# Redesigning a minibinder, substitution by substitution

The target is a polymerase beta nucleotidyltransferase domain-containing protein from the Parcubacteria group.

Target sequence, possibly a single domain: MLNLTEEQKTRLKVVAEKYSLKFVVAHGSYATGKEHKGSDLDIAVLGIKEIPFHKQLELHGDLANIFGDNEIRELDLKELNKTDALFRYLVVRDGVLLCGNNADYEEFKAYARRDFELSKDLFDLEELLVKKQNKLLHRAYA

Starting binder: MREEIEEKAEELRELLEEAIEKYEDDPEIYEDYKEILDKFEKLFKKFESEEKISDRFLETALAGIEFLIEIIKNN

All structures and outcomes here are computational predictions, and none has been confirmed by experiment.

## Round 1

What happens if the binder changes D to E at position 32, in helix 2, and E to R at loop position 50? It scores below the starting sequence, which remains the working design. D32 originally forms salt bridges with target K132 and K135, and E50 with target R114. The variant cannot be placed reliably, so repulsion between the two arginines is only a possible cause.

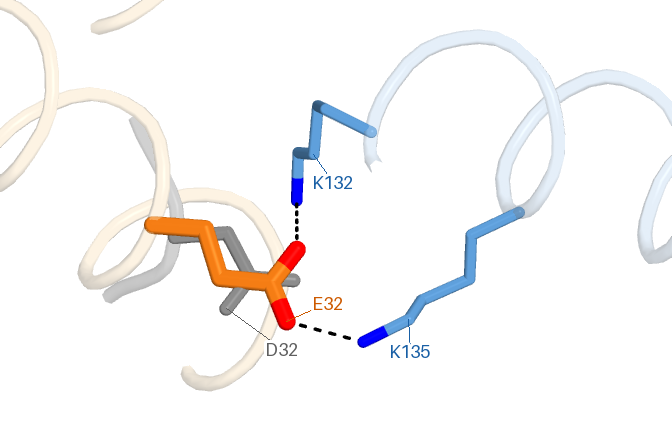
D to E at position 32, with the old side chain gray, the new one orange, and target K132 and K135 blue. These views use one predicted model apiece and draw its polar contacts as dashes; the text counts only contacts that most of the models share.

## Round 2

How about E to K at position 28 in helix 2, E to D at position 50, and I to L at position 71 in helix 3? The trio ranks lower and is dropped. The original glutamates pair with target K135 and R114, while I71 rests on target L129 and Q133. Lysine facing lysine may hurt, but no dependable complex emerges, and the substitutions cannot be judged separately.

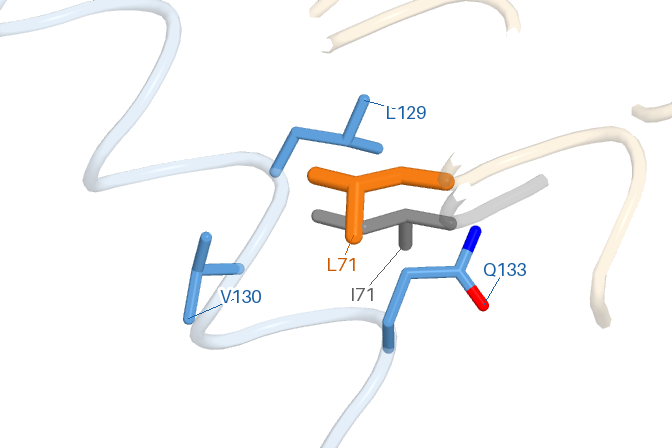
I to L at position 71, beside target L129, V130 and Q133.

## Round 3

What follows from L to E at position 43, in helix 2, with K to F at loop position 52? The pair is predicted to diminish binding sharply and is discarded. L43 lies against target D121 and L122, and K52 pairs with target E107. The new arrangement is uncertain, but burying a carboxylate beside an aspartate and giving up a salt bridge could both be costly.

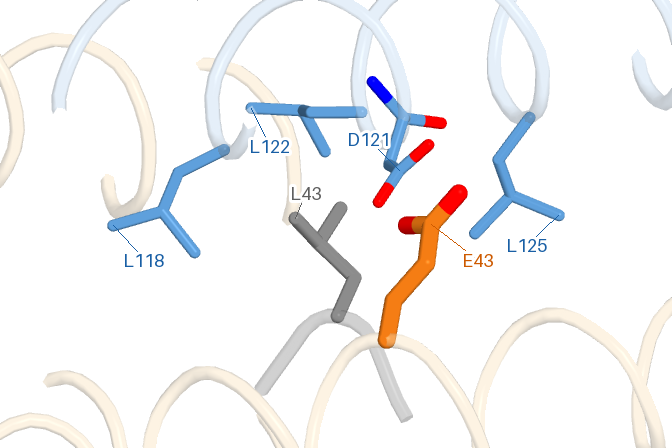
L to E at position 43, with target L118, D121, L122 and L125.

## Round 4

Where does the binder rank with Y to F at position 33, in helix 2, and I to R at position 71? It ranks lower, so neither stays. Y33 touches target K132, and I71 meets target L129 and Q133. No trustworthy structure results, so the missing hydroxyl and the charge placed beside a leucine are both suspects.

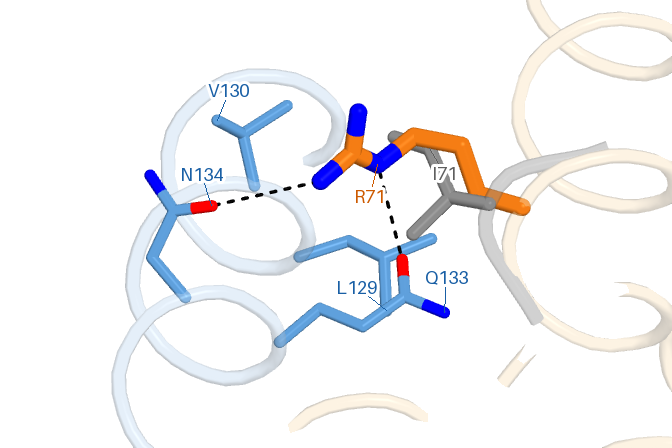
I to R at position 71, near target L129, V130, Q133 and N134.

## Round 5

What does F to V at position 57, in helix 3, do alone? The variant is predicted to bind more weakly and is set aside. The ring covers target L118, S119 and L122. Valine's contacts cannot be established, but in this version of the binder a shorter side chain may leave that patch underfilled.

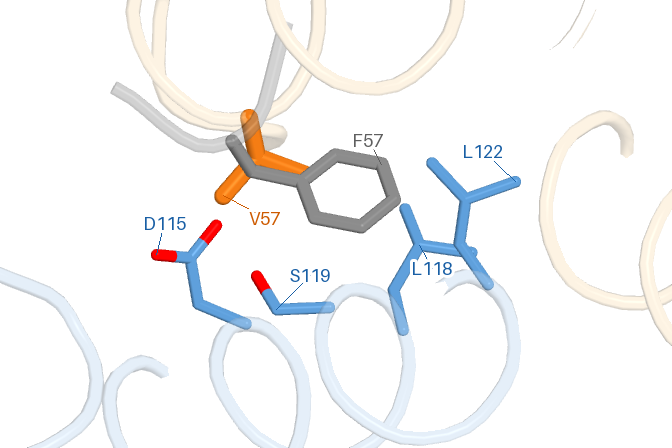
F to V at position 57, with target D115, L118, S119 and L122.

## Round 6

Does Y's extra hydroxyl matter in F to Y at position 47, in helix 2? The ranking hardly moves, and F47 stays. Either ring only grazes target L118, which suggests that the hydroxyl has little to add or disturb.

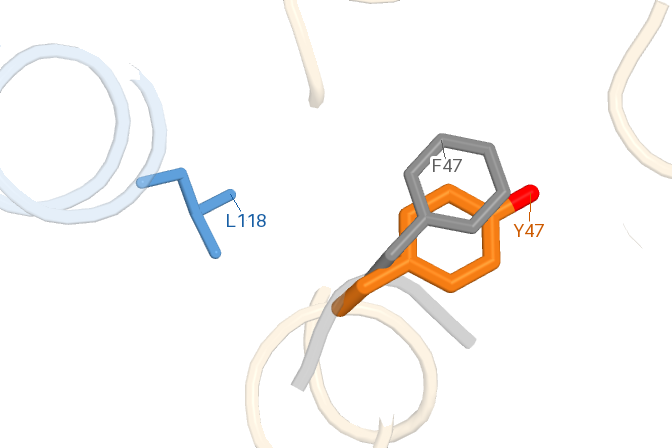
F to Y at position 47, beside target L118.

## Round 7

What comes of F to L at position 40, in helix 2, together with I to L at position 71? They score about level with the working design and are not adopted. L40 preserves the ring's contact with target L125. L71 still meets target L129 and Q133, adding contact with V130 and a backbone hydrogen bond to Q133. Both positions appear to tolerate leucine, though the added contacts bring no net gain.

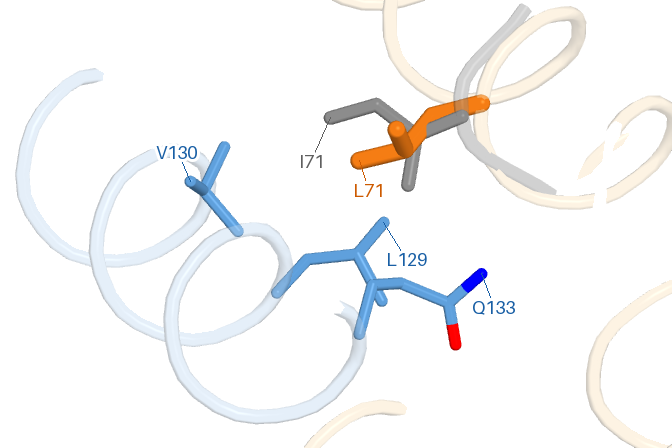
I to L at position 71, with target L129, V130 and Q133.

## Round 8

How does the binder respond to A to D at position 61, in helix 3? It scores far below the working design, which keeps alanine. A61 only brushes target L122, yet with aspartate the complex cannot be modelled with confidence. A charge probably fits badly in this hydrophobic spot, where it would shed water without finding a partner. Even a light contact can mark a sensitive position.

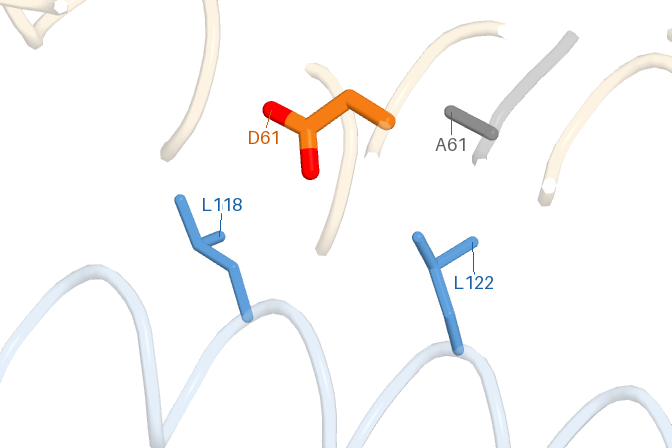
A to D at position 61, near target L118 and L122.

## Round 9

And L to M at position 68, in helix 3? This is predicted to boost binding, and M68 joins the working design. Both side chains lie against target L125, E126 and L129, so the contacts alone do not explain the gain. Flexible, unbranched methionine may simply fit the same surface better.

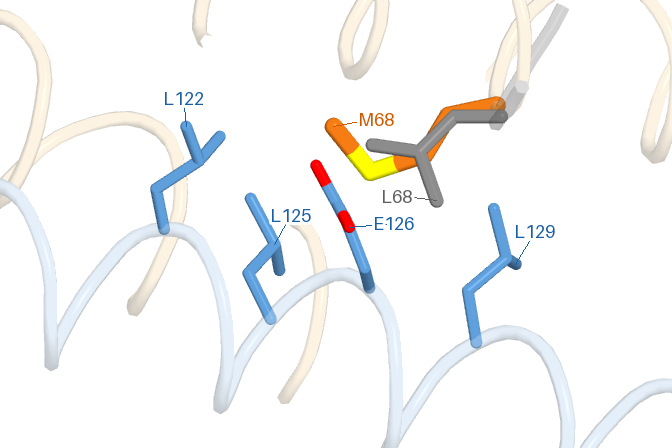
L to M at position 68, with target L122, L125, E126 and L129.

## Round 10

What if helix 3 takes G to A at position 64, I to F at position 65 and I to L at position 71? The design ranks higher, and all three carry forward.

G64 scarcely reaches target E126, whereas A64 settles against target L122. F65 skims target L122 and L125, where isoleucine has no lasting contact, and L71 adds target V130. Elsewhere, binder F67 gains target E126, binder L43 loses target L118, and binder N75 loses its hydrogen bond to target Q133. Fuller nonpolar coverage and alanine's preference for helices may both help, but no single substitution can be credited.

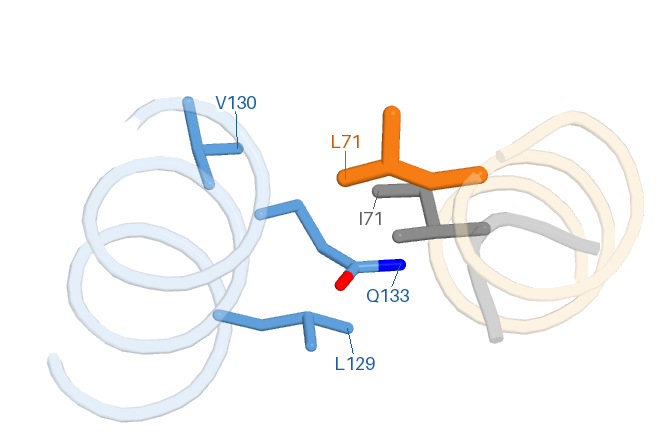
I to L at position 71, alongside target L129, V130 and Q133.

## Round 11

What does a charge reversal in helix 3, R to E at position 56, bring? The binder is predicted to bind more tightly, and E56 is kept. Arginine makes only glancing contact with target T83 and D84. Glutamate rests against D84, accepts a hydrogen bond from the backbone of target A85 and forms a salt bridge with target R88. Binder K52 also gains target Y111. These gains seem to outweigh the nearby negative charge of target D115.

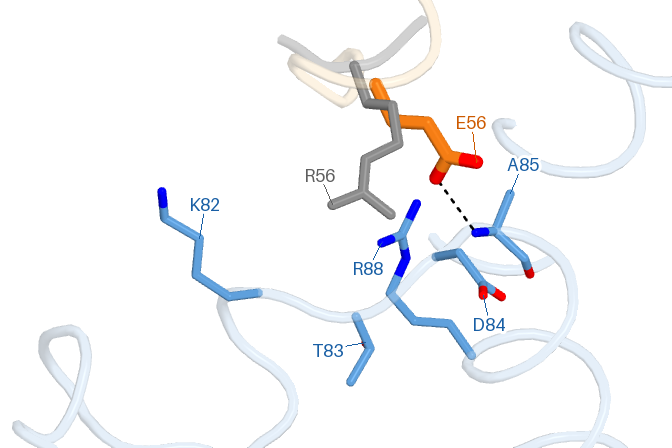
R to E at position 56, with target T83, D84, A85 and R88.

## Round 12

How do D to N at position 26 and K to I at position 52, both in loops, fare with E to M at position 56? They score below the working design and are rejected. The first two give up salt bridges to target R139 and E107. M56 loses glutamate's polar bonds and merely skims target T83. Binder S54 gains target Y111 but loses a backbone hydrogen bond to target D115. Any of these polar losses could contribute.

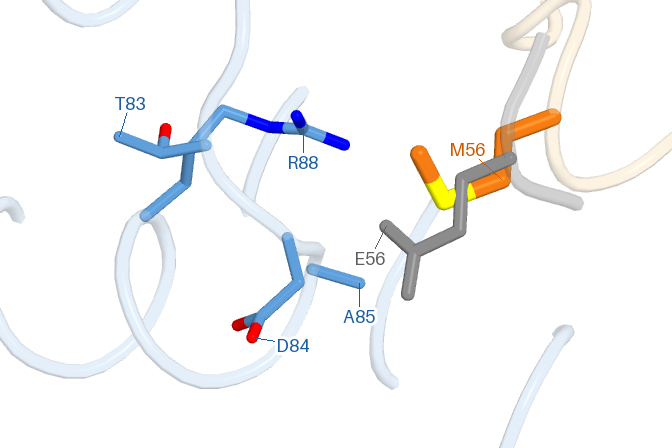
E to M at position 56, near target T83, D84, A85 and R88.

## Round 13

What about another reversal in helix 3, K to E at position 73? Predicted binding is essentially unchanged, and K73 remains. Neither side chain holds a contact with the target, which is probably why the charge matters so little.

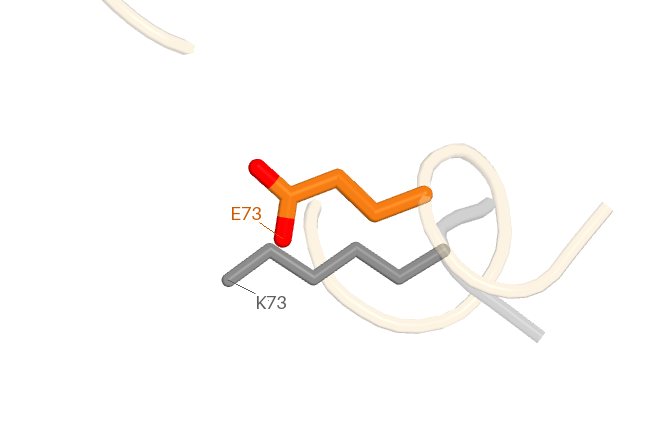
K to E at position 73, with no target residue near enough to draw.

## Round 14

What is the effect of S to I at position 54, in the loop before helix 3? It is predicted to diminish binding, so serine stays. S54 holds target D115 through side-chain and backbone hydrogen bonds, while isoleucine only leans on target Y111 and D115. Binder K52, I53 and E56 also lose contacts, suggesting that a small polar residue helps seat this whole stretch.

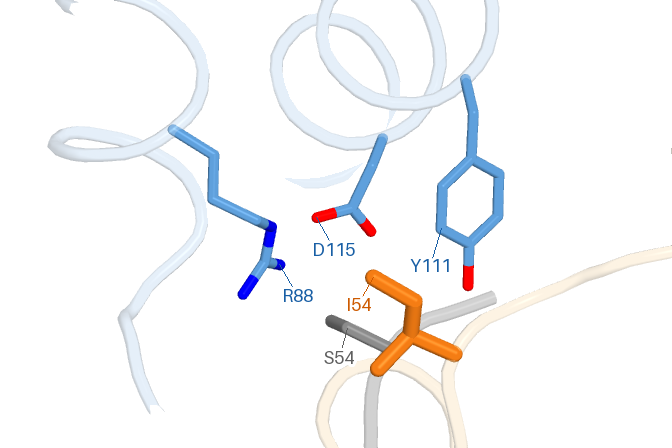
S to I at position 54, with target R88, Y111 and D115.

## Round 15

What happens when E to N at position 50 accompanies a second try of F to V at position 57? The pair scores above the working design and becomes part of it.

N50 gives up the salt bridge to target R114 but still touches it and adds target L118. V57 leaves the ring's patch and meets target D115. Binder A61 replaces A64 against target L122, and binder L43 reaches target L125. Target R88 now bonds with binder S54 instead of E56, which no longer sits close to D115. Valine alone ranks lower in round 5, so its effect probably depends on N50 or on the substitutions adopted since.

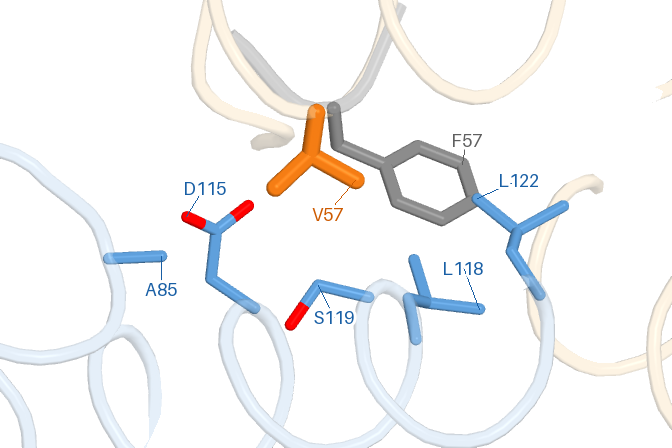
F to V at position 57, with target A85, D115, L118, S119 and L122.

## Round 16

Where does E to L at position 56 leave the binder? It ranks far lower, and glutamate is retained. Leucine still touches target D84 and removes a pairing of like charges, but its side chain cannot accept the hydrogen bond from target A85's backbone. Binder L43 and N75 also lose their holds on target L125 and Q133. Since the R88 salt bridge is already gone, the backbone bond looks like glutamate's main contribution.

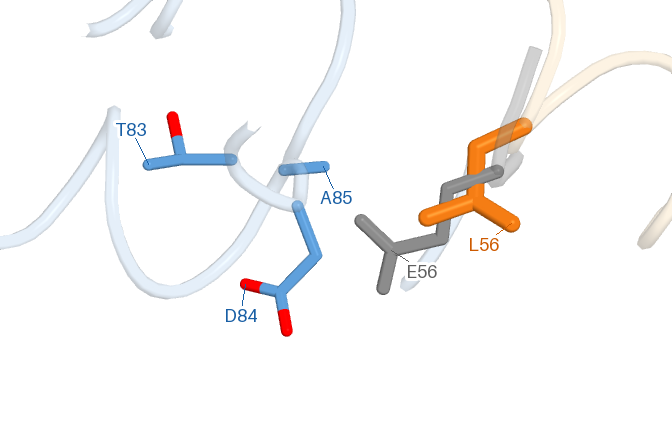
E to L at position 56, beside target T83, D84 and A85.

## Round 17

Does K to W at position 52 shift the ranking? The two versions score about alike, and lysine stays. Each lies against target Y111, although binder L71 loses target Q133 in the variant. This loop position appears to accept either lysine's long chain or an aromatic ring.

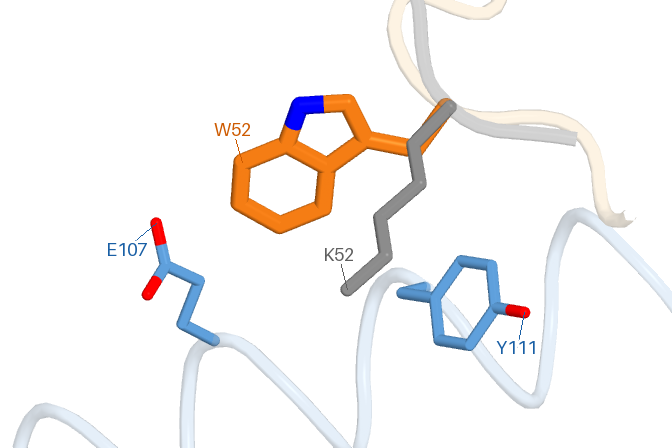
K to W at position 52, with target E107 and Y111.

## Round 18

How does helix 2 take E to R at position 35? Predicted binding holds roughly steady, leaving the working design as it is. Arginine keeps the contact with target L128 but loses the salt bridge to target K132. Binder Y33 picks up K132, while binder L43 loses target L125. That bridge seems dispensable, perhaps because binder D32 also pairs with K132.

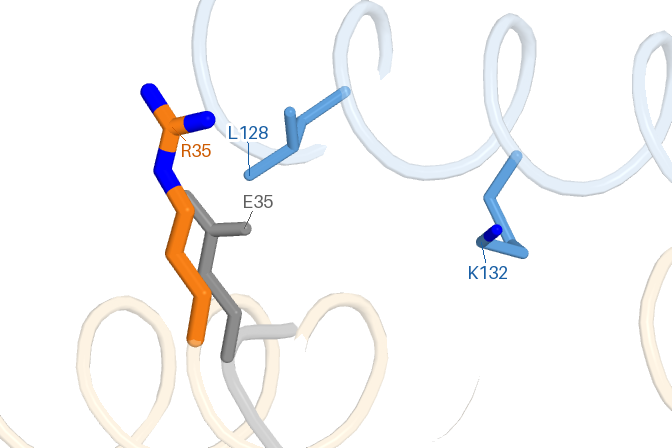
E to R at position 35, near target L128 and K132.

## Round 19

What does V to M at position 57 do? The variant is predicted to bind more weakly, so valine remains. Methionine keeps target D115 and also reaches target L118, S119 and L122. However, binder A64 replaces A61 against L122, and binder L43 loses target L125, undoing part of round 15's rearrangement. In this setting, a longer side chain may gain contacts at its neighbours' expense.

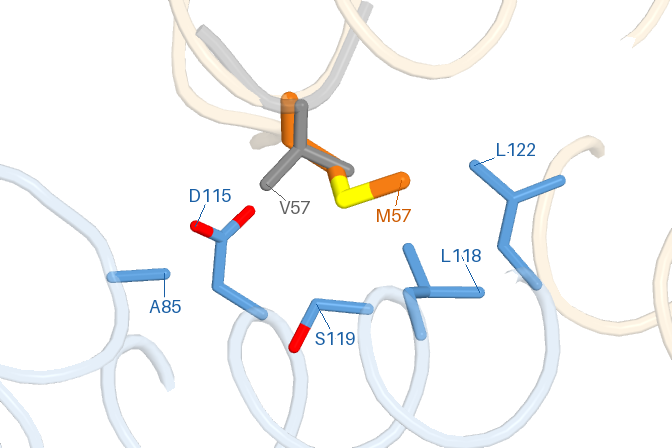
V to M at position 57, with target A85, D115, L118, S119 and L122.

## What this target wants from a binder

The best design is the one from round 15, which ranks far higher than the start and carries N50, E56, V57, A64, F65, M68 and L71.

Final binder: MREEIEEKAEELRELLEEAIEKYEDDPEIYEDYKEILDKFEKLFKKFESNEKISDEVLETALAAFEFMIELIKNN

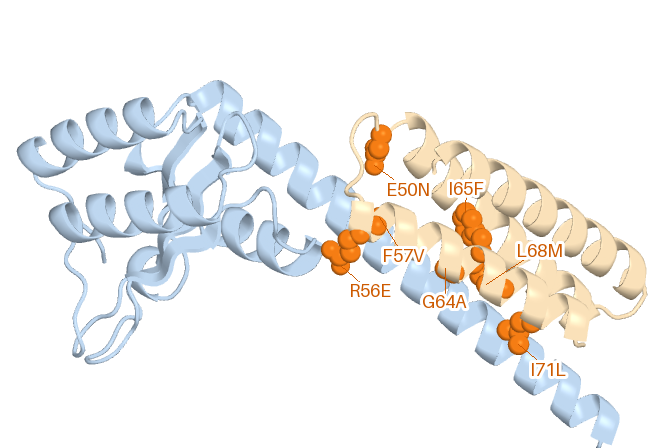
The final complex, with the target pale blue, the binder pale orange, and side chains that differ from the start as orange spheres.

The predictions favor nonpolar coverage of target L118, L122, L125, L128, L129 and V130. Binder positions 36, 40, 43, 53, 61, 65, 67, 68, 71 and 72 supply most of it, with methionine preferred to leucine at 68. The best size at 57 depends on its surroundings, and the final arrangement favors valine over methionine.

At one end of this strip, they favor hydrogen-bonding side chains: serine at 54 for target D115 and R88, and glutamate at 56 for the backbone of target A85. At the other, binder acids at 26, 28 and 32 face target K132, K135 and R139, though none is tested alone. Binder positions 35, 47, 52 and 73 show some freedom.

The predictions argue against an acid at 61 and, less certainly, charges at 43 or 71. They also disfavor trading the hydrogen bonds at 54 and 56 for hydrophobic bulk.